User: The target is deoxyuridine 5'-triphosphate nucleotidohydrolase from Neisseria's unrelated namesake-free entry, Neorickettsia sennetsu.

Target sequence: MQEHAKILLLPHGKDLEIPRYASKGSSGLDLRAAIEGSMTLKPGMFELVPTGICIELPEGLEAQIRPRSGLAAKFGITVLNSPGTVDQDYRGEIKVCLVNLSKNEFTINRGDRIAQMVIAKVEQILLVEAEEIGETERASGSFGSTGTE

Starting minibinder: RSFEEEFREMDDEEFERFAERVIRELREAYEEFRRELEEGGDEEEVEESREEFREALRRAREVLERMREELRR

The two are predicted to dock like this:
């Protein structure tokens, strides 16, 4: 069963295609650069690239910004966003922190696919204090090798 | 908090874990790329990308360390 999420297109992104999965088996939605014209990402530098979109995720989901495979493999362009960069309650513009790990300049043009957005479930638990915790049958098999028990 | 503030404030252990995560994600992206090309049969493109990818891996830690030094100034 597929979840639904709302998307808002900001003025600088209104003429860009709404993110979609590249194929039925793809793990992430393609994010596009909502910049004017182009920008150059010099070797060893990073840039915050706007995507022109905001999203409203249903409860229990987060969005993770991940590298786009072709950019990473061919040009050494990756993403420095923290995992869970787009929390469920974040409503601001999604921005991608791109870094150039290569020795060559890389040009980003308006509309280029610069990253993927992977939707993941987020589980919350309540921690309950206990006097002791259980042992496992197969924890390393070396409980005694640590010298405590 | 901005990325620059978080990156600047990392201690050595946090930085090592961050760098390892970046490198791991870069490898995962390459494996995804290779898998896609194998399905499409374009072995020439896979071979052309291999050298650039290995260079990016070699540089990843050095580049991240240099960025850290520049942001701490």

Reply: All structures and binding outcomes discussed here are computed predictions, and none comes from an experiment.

User: What does E45L+S49V do to the starting binder?

Reply: Predicted affinity is lower. In the binder's third helix, E45 forms a salt bridge with target K74, while S49 grazes target A73 and K74. The mutant has no reliable pose to inspect. Leucine cannot keep the charge pairing, which may matter, but the two replacements are not separated. The starting design remains the reference, the best so far, on which mutants are built and against which they are judged.

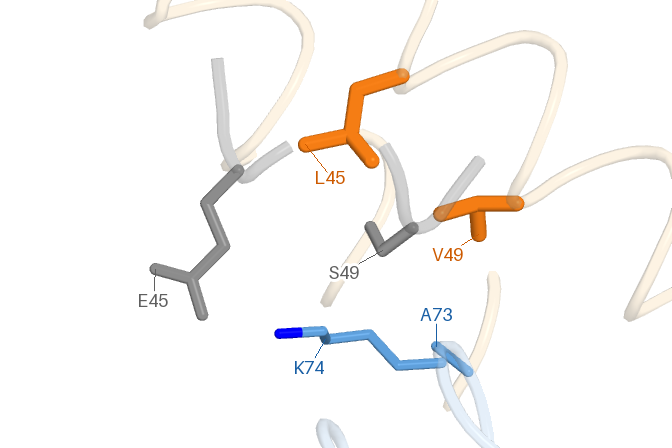
E45L+S49V beside target A73 and K74, with old side chains gray, new ones orange and target residues blue. In every panel, a dashed line is a polar contact in that particular model; only those that persist from model to model count as bonds in the text.

User: What about E32T, in the second helix?

Reply: It is predicted to impair binding and is dropped. Binder E32 rests against target S69, and the mutant cannot be placed with confidence. A short, branched threonine may lack the necessary reach, and it generally suits a helix less well.

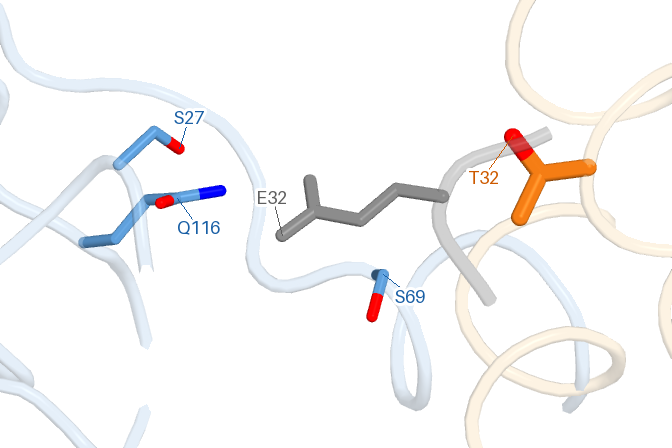
E32T laid onto the reference pose, with target S27, S69 and Q116.

User: How does F33E+M67W fare?

Reply: This is a poorer predicted binder, with an uncertain pose. In the reference, F33 covers the target helix at S69, G70, A73 and K74, and M67 meets target F46 and V99. Glutamate would put a charge where a nonpolar ring lies, and tryptophan may crowd the other patch. Either could be responsible, and neither is kept.

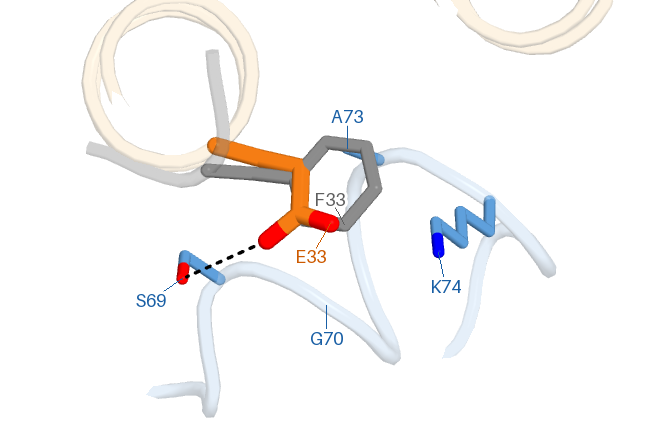
F33E with target S69, G70, A73 and K74.

User: And E52W?

Reply: The replacement is predicted to be harmful, so the reference stands. Binder E52 only skims target A73 and K74, and no dependable pose emerges for W52. The large ring may fit badly at this edge, though the contacts do not establish a cause.

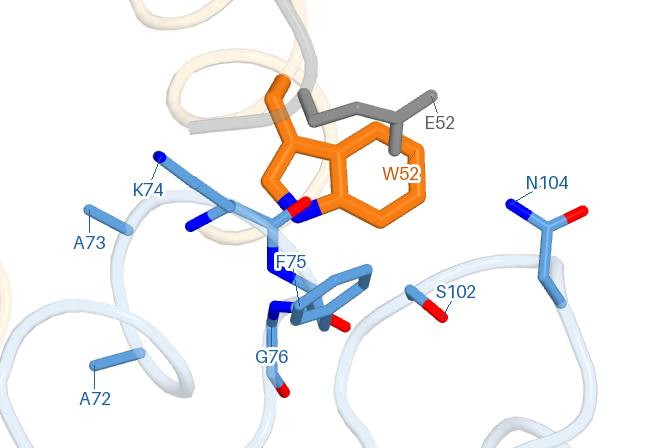
E52W near target A73, K74, F75 and their neighbors.

User: What happens with F3G+E6D, in the first helix?

Reply: Predicted affinity is lower, and the pair is set aside. Binder F3 sits against target F46, L80 and C97, whereas E6 hardly reaches target S82. The mutant's placement is unresolved. Glycine removes a hydrophobic side chain and tends to loosen helices, a plausible cause, although E6D may contribute.

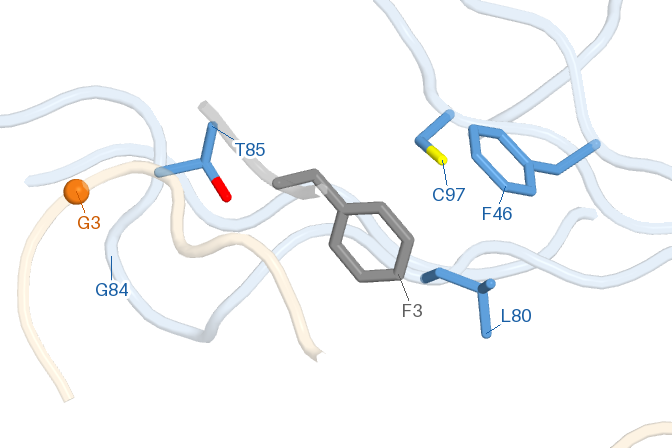
F3G laid onto the reference pose, with target F46, L80 and C97.

User: What does E36S do?

Reply: It makes a far poorer predicted binder and is discarded. Binder E36 hydrogen-bonds to target S69, and the mutant has no trustworthy pose. Serine is probably too short to keep that bond, but it also removes a charge and favors helices less, so the bond alone need not explain the drop.

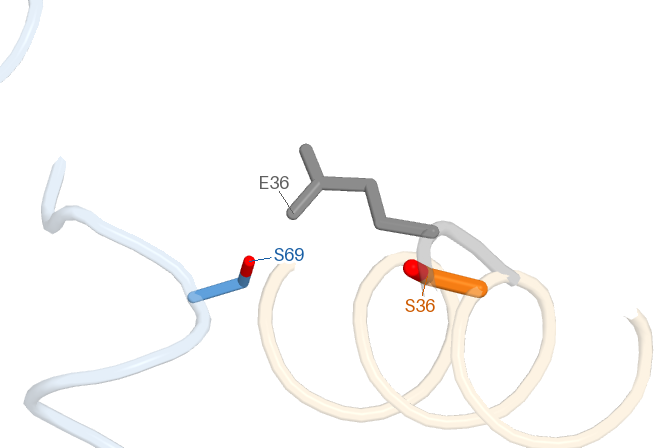
E36S beside target S69.

User: How about E52L+R59Q?

Reply: Predicted affinity is about the same. Binder L52 now lies against target K74 and F75, and binder S49 settles onto target A73. Meanwhile Q59 still touches target K103 but lacks the hydrogen bonds R59 makes to the backbone of target L101 and S102. Added packing and the removal of a positive charge near K103 may offset those losses. The reference is unchanged.

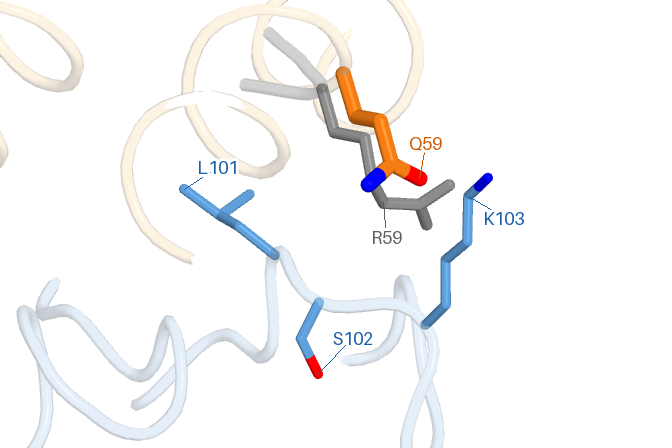
R59Q with target L101, S102 and K103.

User: What comes of Y30W?

Reply: It is predicted to be harmless, with no gain, and is not adopted. Either ring rests on target A73, suggesting that another aromatic can fill this role. Binder L26 loses contact with target A72, and binder E36 loses its hydrogen bond to target S69, so that bond appears dispensable here.

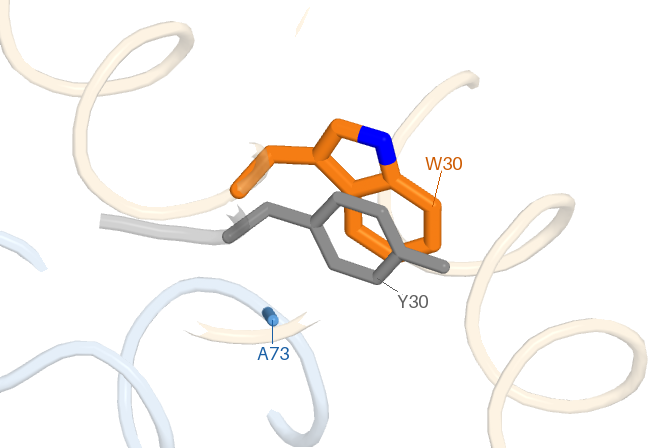
Y30W beside target A73.

User: And F3M+R21Y?

Reply: Predicted binding hardly changes, and the reference stays. Binder M3 keeps the contact with target L80 but not those with F46 and C97. Binder Y21 leans on target P83, as R21 does. Methionine may preserve enough hydrophobic bulk, though compensation from Y21 cannot be excluded.

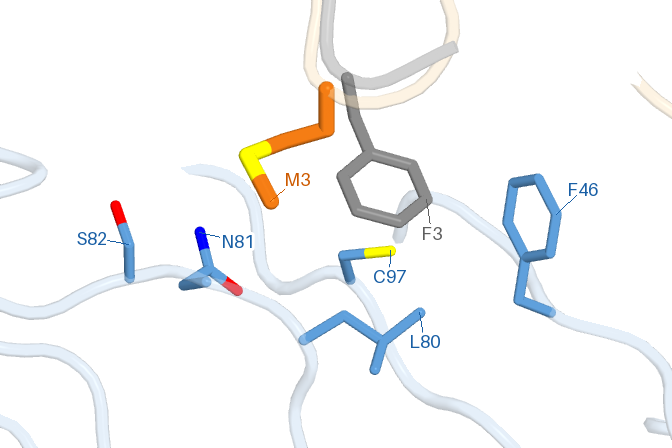
F3M with target F46, L80, C97 and nearby residues.

User: What is the effect of F18Y?

Reply: Predicted affinity is lower, so F18 stays. This binder ring contacts target L80, and the tyrosine mutant cannot be positioned reliably. The only addition is a hydroxyl, which may be costly to bury in nonpolar surroundings.

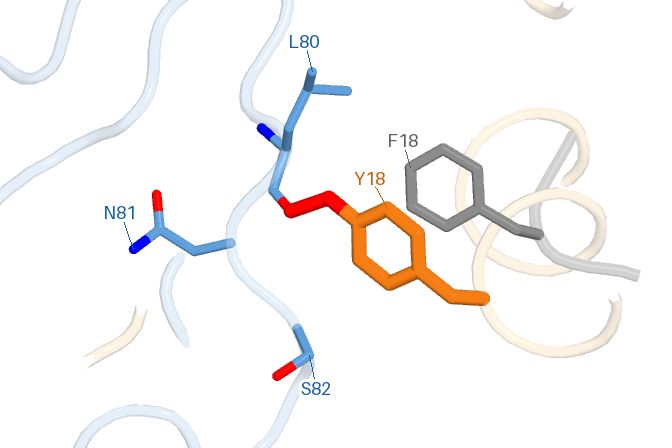
F18Y near target L80, N81 and S82.

User: How does E32Q+A56Y fare?

Reply: It is predicted to improve binding greatly and becomes the reference. Binder A56 scarcely reaches target G76 and L101, whereas Y56 fits against K74, F75, G76, L101 and S102 and hydrogen-bonds to the K74 backbone. Binder Q32 keeps the contact with target S69 and adds a hydrogen bond to target Q116. Elsewhere, binder E25 gains a salt bridge to target R66, while binder E55 loses one to target K103. Tyrosine plausibly fills unused space and anchors its hydroxyl, but neither replacement is tested alone.

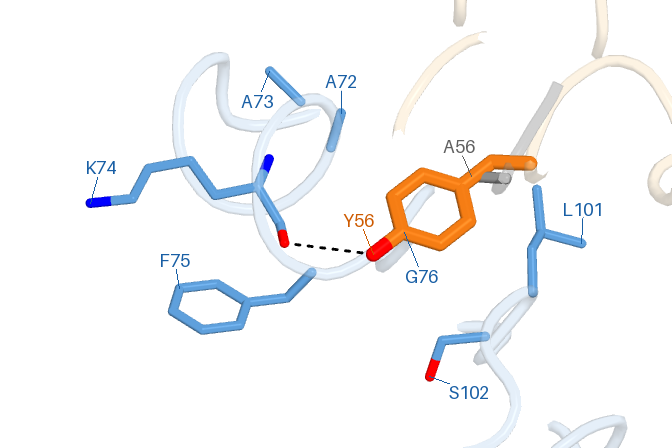
A56Y among target K74, F75, G76, L101 and S102.

User: What does E25G+Q32E do to this reference?

Reply: The mutant is a poorer predicted binder and is not kept. Binder G25 loses the salt bridge to target R66 and most of the contact with target P67. Binder E28 also loses its bridge to R66, and binder M67 leaves target V99. Like Q32, E32 touches target S69 and hydrogen-bonds to Q116. The contacts therefore point toward the glycine, although the restored charge at position 32 could also matter.

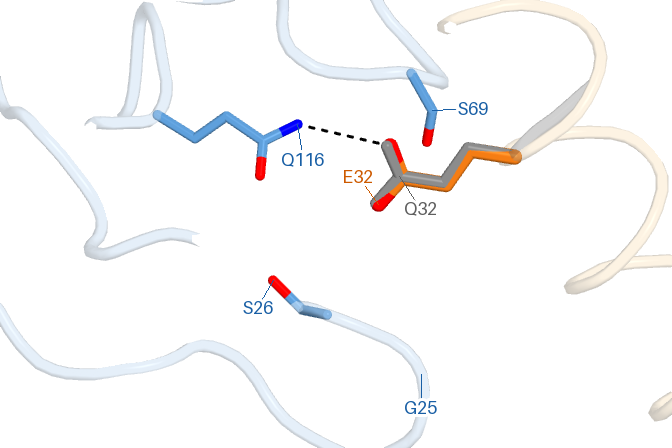
Q32E with target G25, S26, S69 and Q116.

User: What about Y30I?

Reply: Predicted affinity is much lower, so Y30 is retained. The tyrosine lies on target A73, while isoleucine makes no consistent target contact. Binder E25 loses target R66 and P67, binder E4 moves from target F46 to L48, and binder F3 and F18 pick up target N81 and P83, respectively. Since tryptophan is tolerated, a large aromatic here may help seat the whole binder.

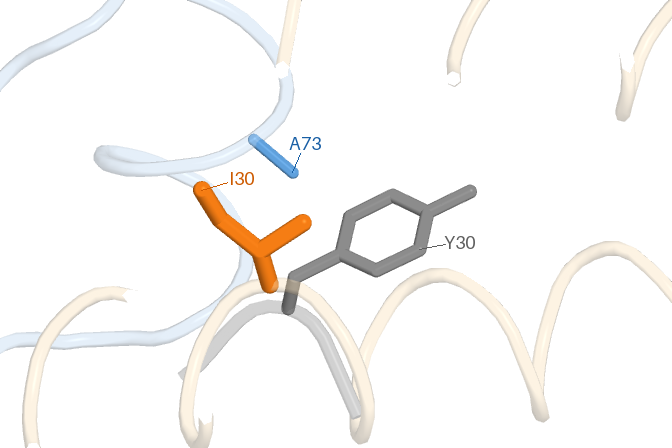
Y30I beside target A73.

User: And L26Q+F53H?

Reply: Together they are predicted to be harmful, and the reference holds. Binder Q26 keeps leucine's contact with target A72, hydrogen-bonds to its backbone and reaches target L101. However, binder H53 loses the light touch of F53 on target A72 and A73. Binder Y30 also leaves A73, and Q32 loses its bond to target Q116, although E55 regains its bridge to target K103. The polar replacements may disturb packing between the binder's helices by more than the new bonds repay.

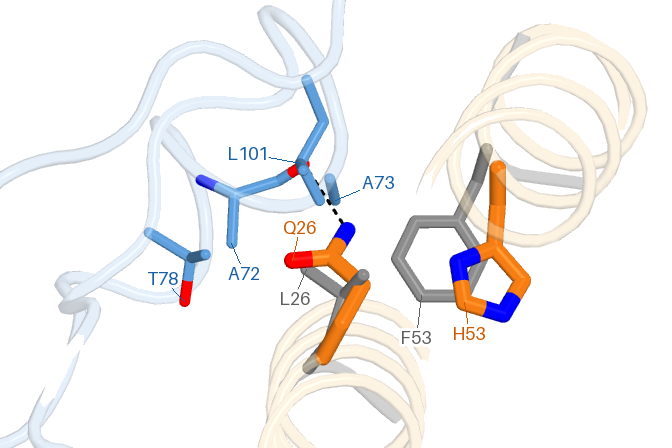
L26Q+F53H with target A72, A73, T78 and L101.

User: What happens with M67L?

Reply: Predicted affinity is higher, making this the new reference. Binder M67 contacts target F46 and V99, while L67 contacts M45 and F46. Binder A60 also closes onto target L101, though binder E25 loses target R66 and P67. Leucine is more compact and less flexible than methionine, which may let the third helix sit more snugly.

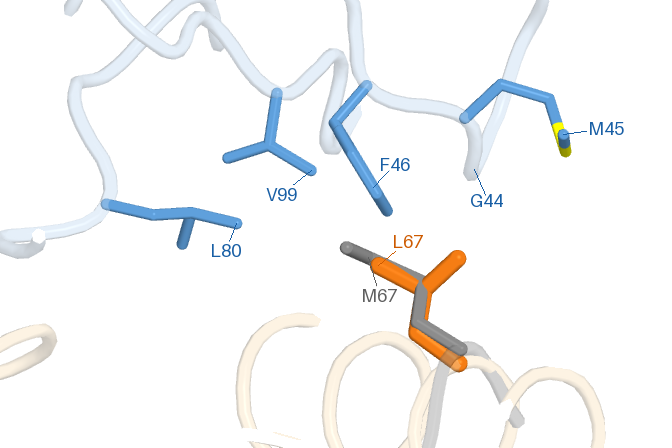
M67L near target M45, F46 and V99.

User: How does F3M+S49Y do?

Reply: The pair is predicted to be helpful and is carried forward. Binder S49 only brushes target A73, whereas Y49 lies against target K74. This time binder M3 keeps phenylalanine's contacts with target F46, L80 and C97, and the bridge from binder E25 to target R66 returns. A ring along the lysine's hydrocarbon stem could explain the gain, but Y49 is not tested separately.

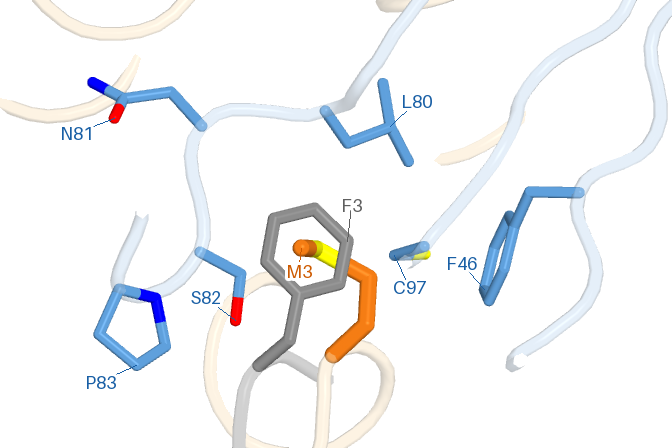
F3M among target F46, L80, P83 and C97.

User: Which design is best overall?

Reply: The one carrying F3M+E32Q+S49Y+A56Y+M67L, a far better predicted binder than the start, with a confidently modelled interface.

Its sequence: RSMEEEFREMDDEEFERFAERVIRELREAYEQFRRELEEGGDEEEVEEYREEFREYLRRAREVLERLREELRR

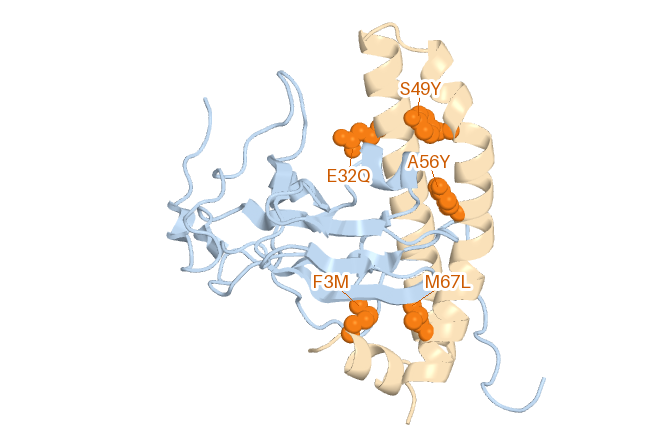
The whole final complex, with the target pale blue, the binder pale orange and side chains that differ from the start as orange spheres.

User: What does this target want from a binder?

Reply: The predictions favor aromatic coverage of the target helix from S69 to F75, supplied by binder Y30, F33, Y49, F53 and Y56, with L26 alongside. Position 30 accepts tyrosine or tryptophan. Tyrosine at 56 spans that helix and the target's L101 loop while bonding to the backbone, though its predicted benefit, like that of Y49, is seen only in a pair.

The target's hydrophobic patch around F46 and L80 favors phenylalanine or methionine at binder position 3, phenylalanine at 18 and leucine at 67. Longer polar side chains suit the edges: binder E25 and E28 by target R66, binder Q32 and E36 by target S69, and binder R59 by the backbone of target L101 and S102.

The predictions argue against shortening 32 or 36, isoleucine at 30, tyrosine at 18 and tryptophan at 52. Paired replacements also caution against glycine at 3 or 25, polar residues at 26, 33 or 53, and removing the charge at 45. An extra hydrogen bond is not expected to help if it costs the surrounding packing.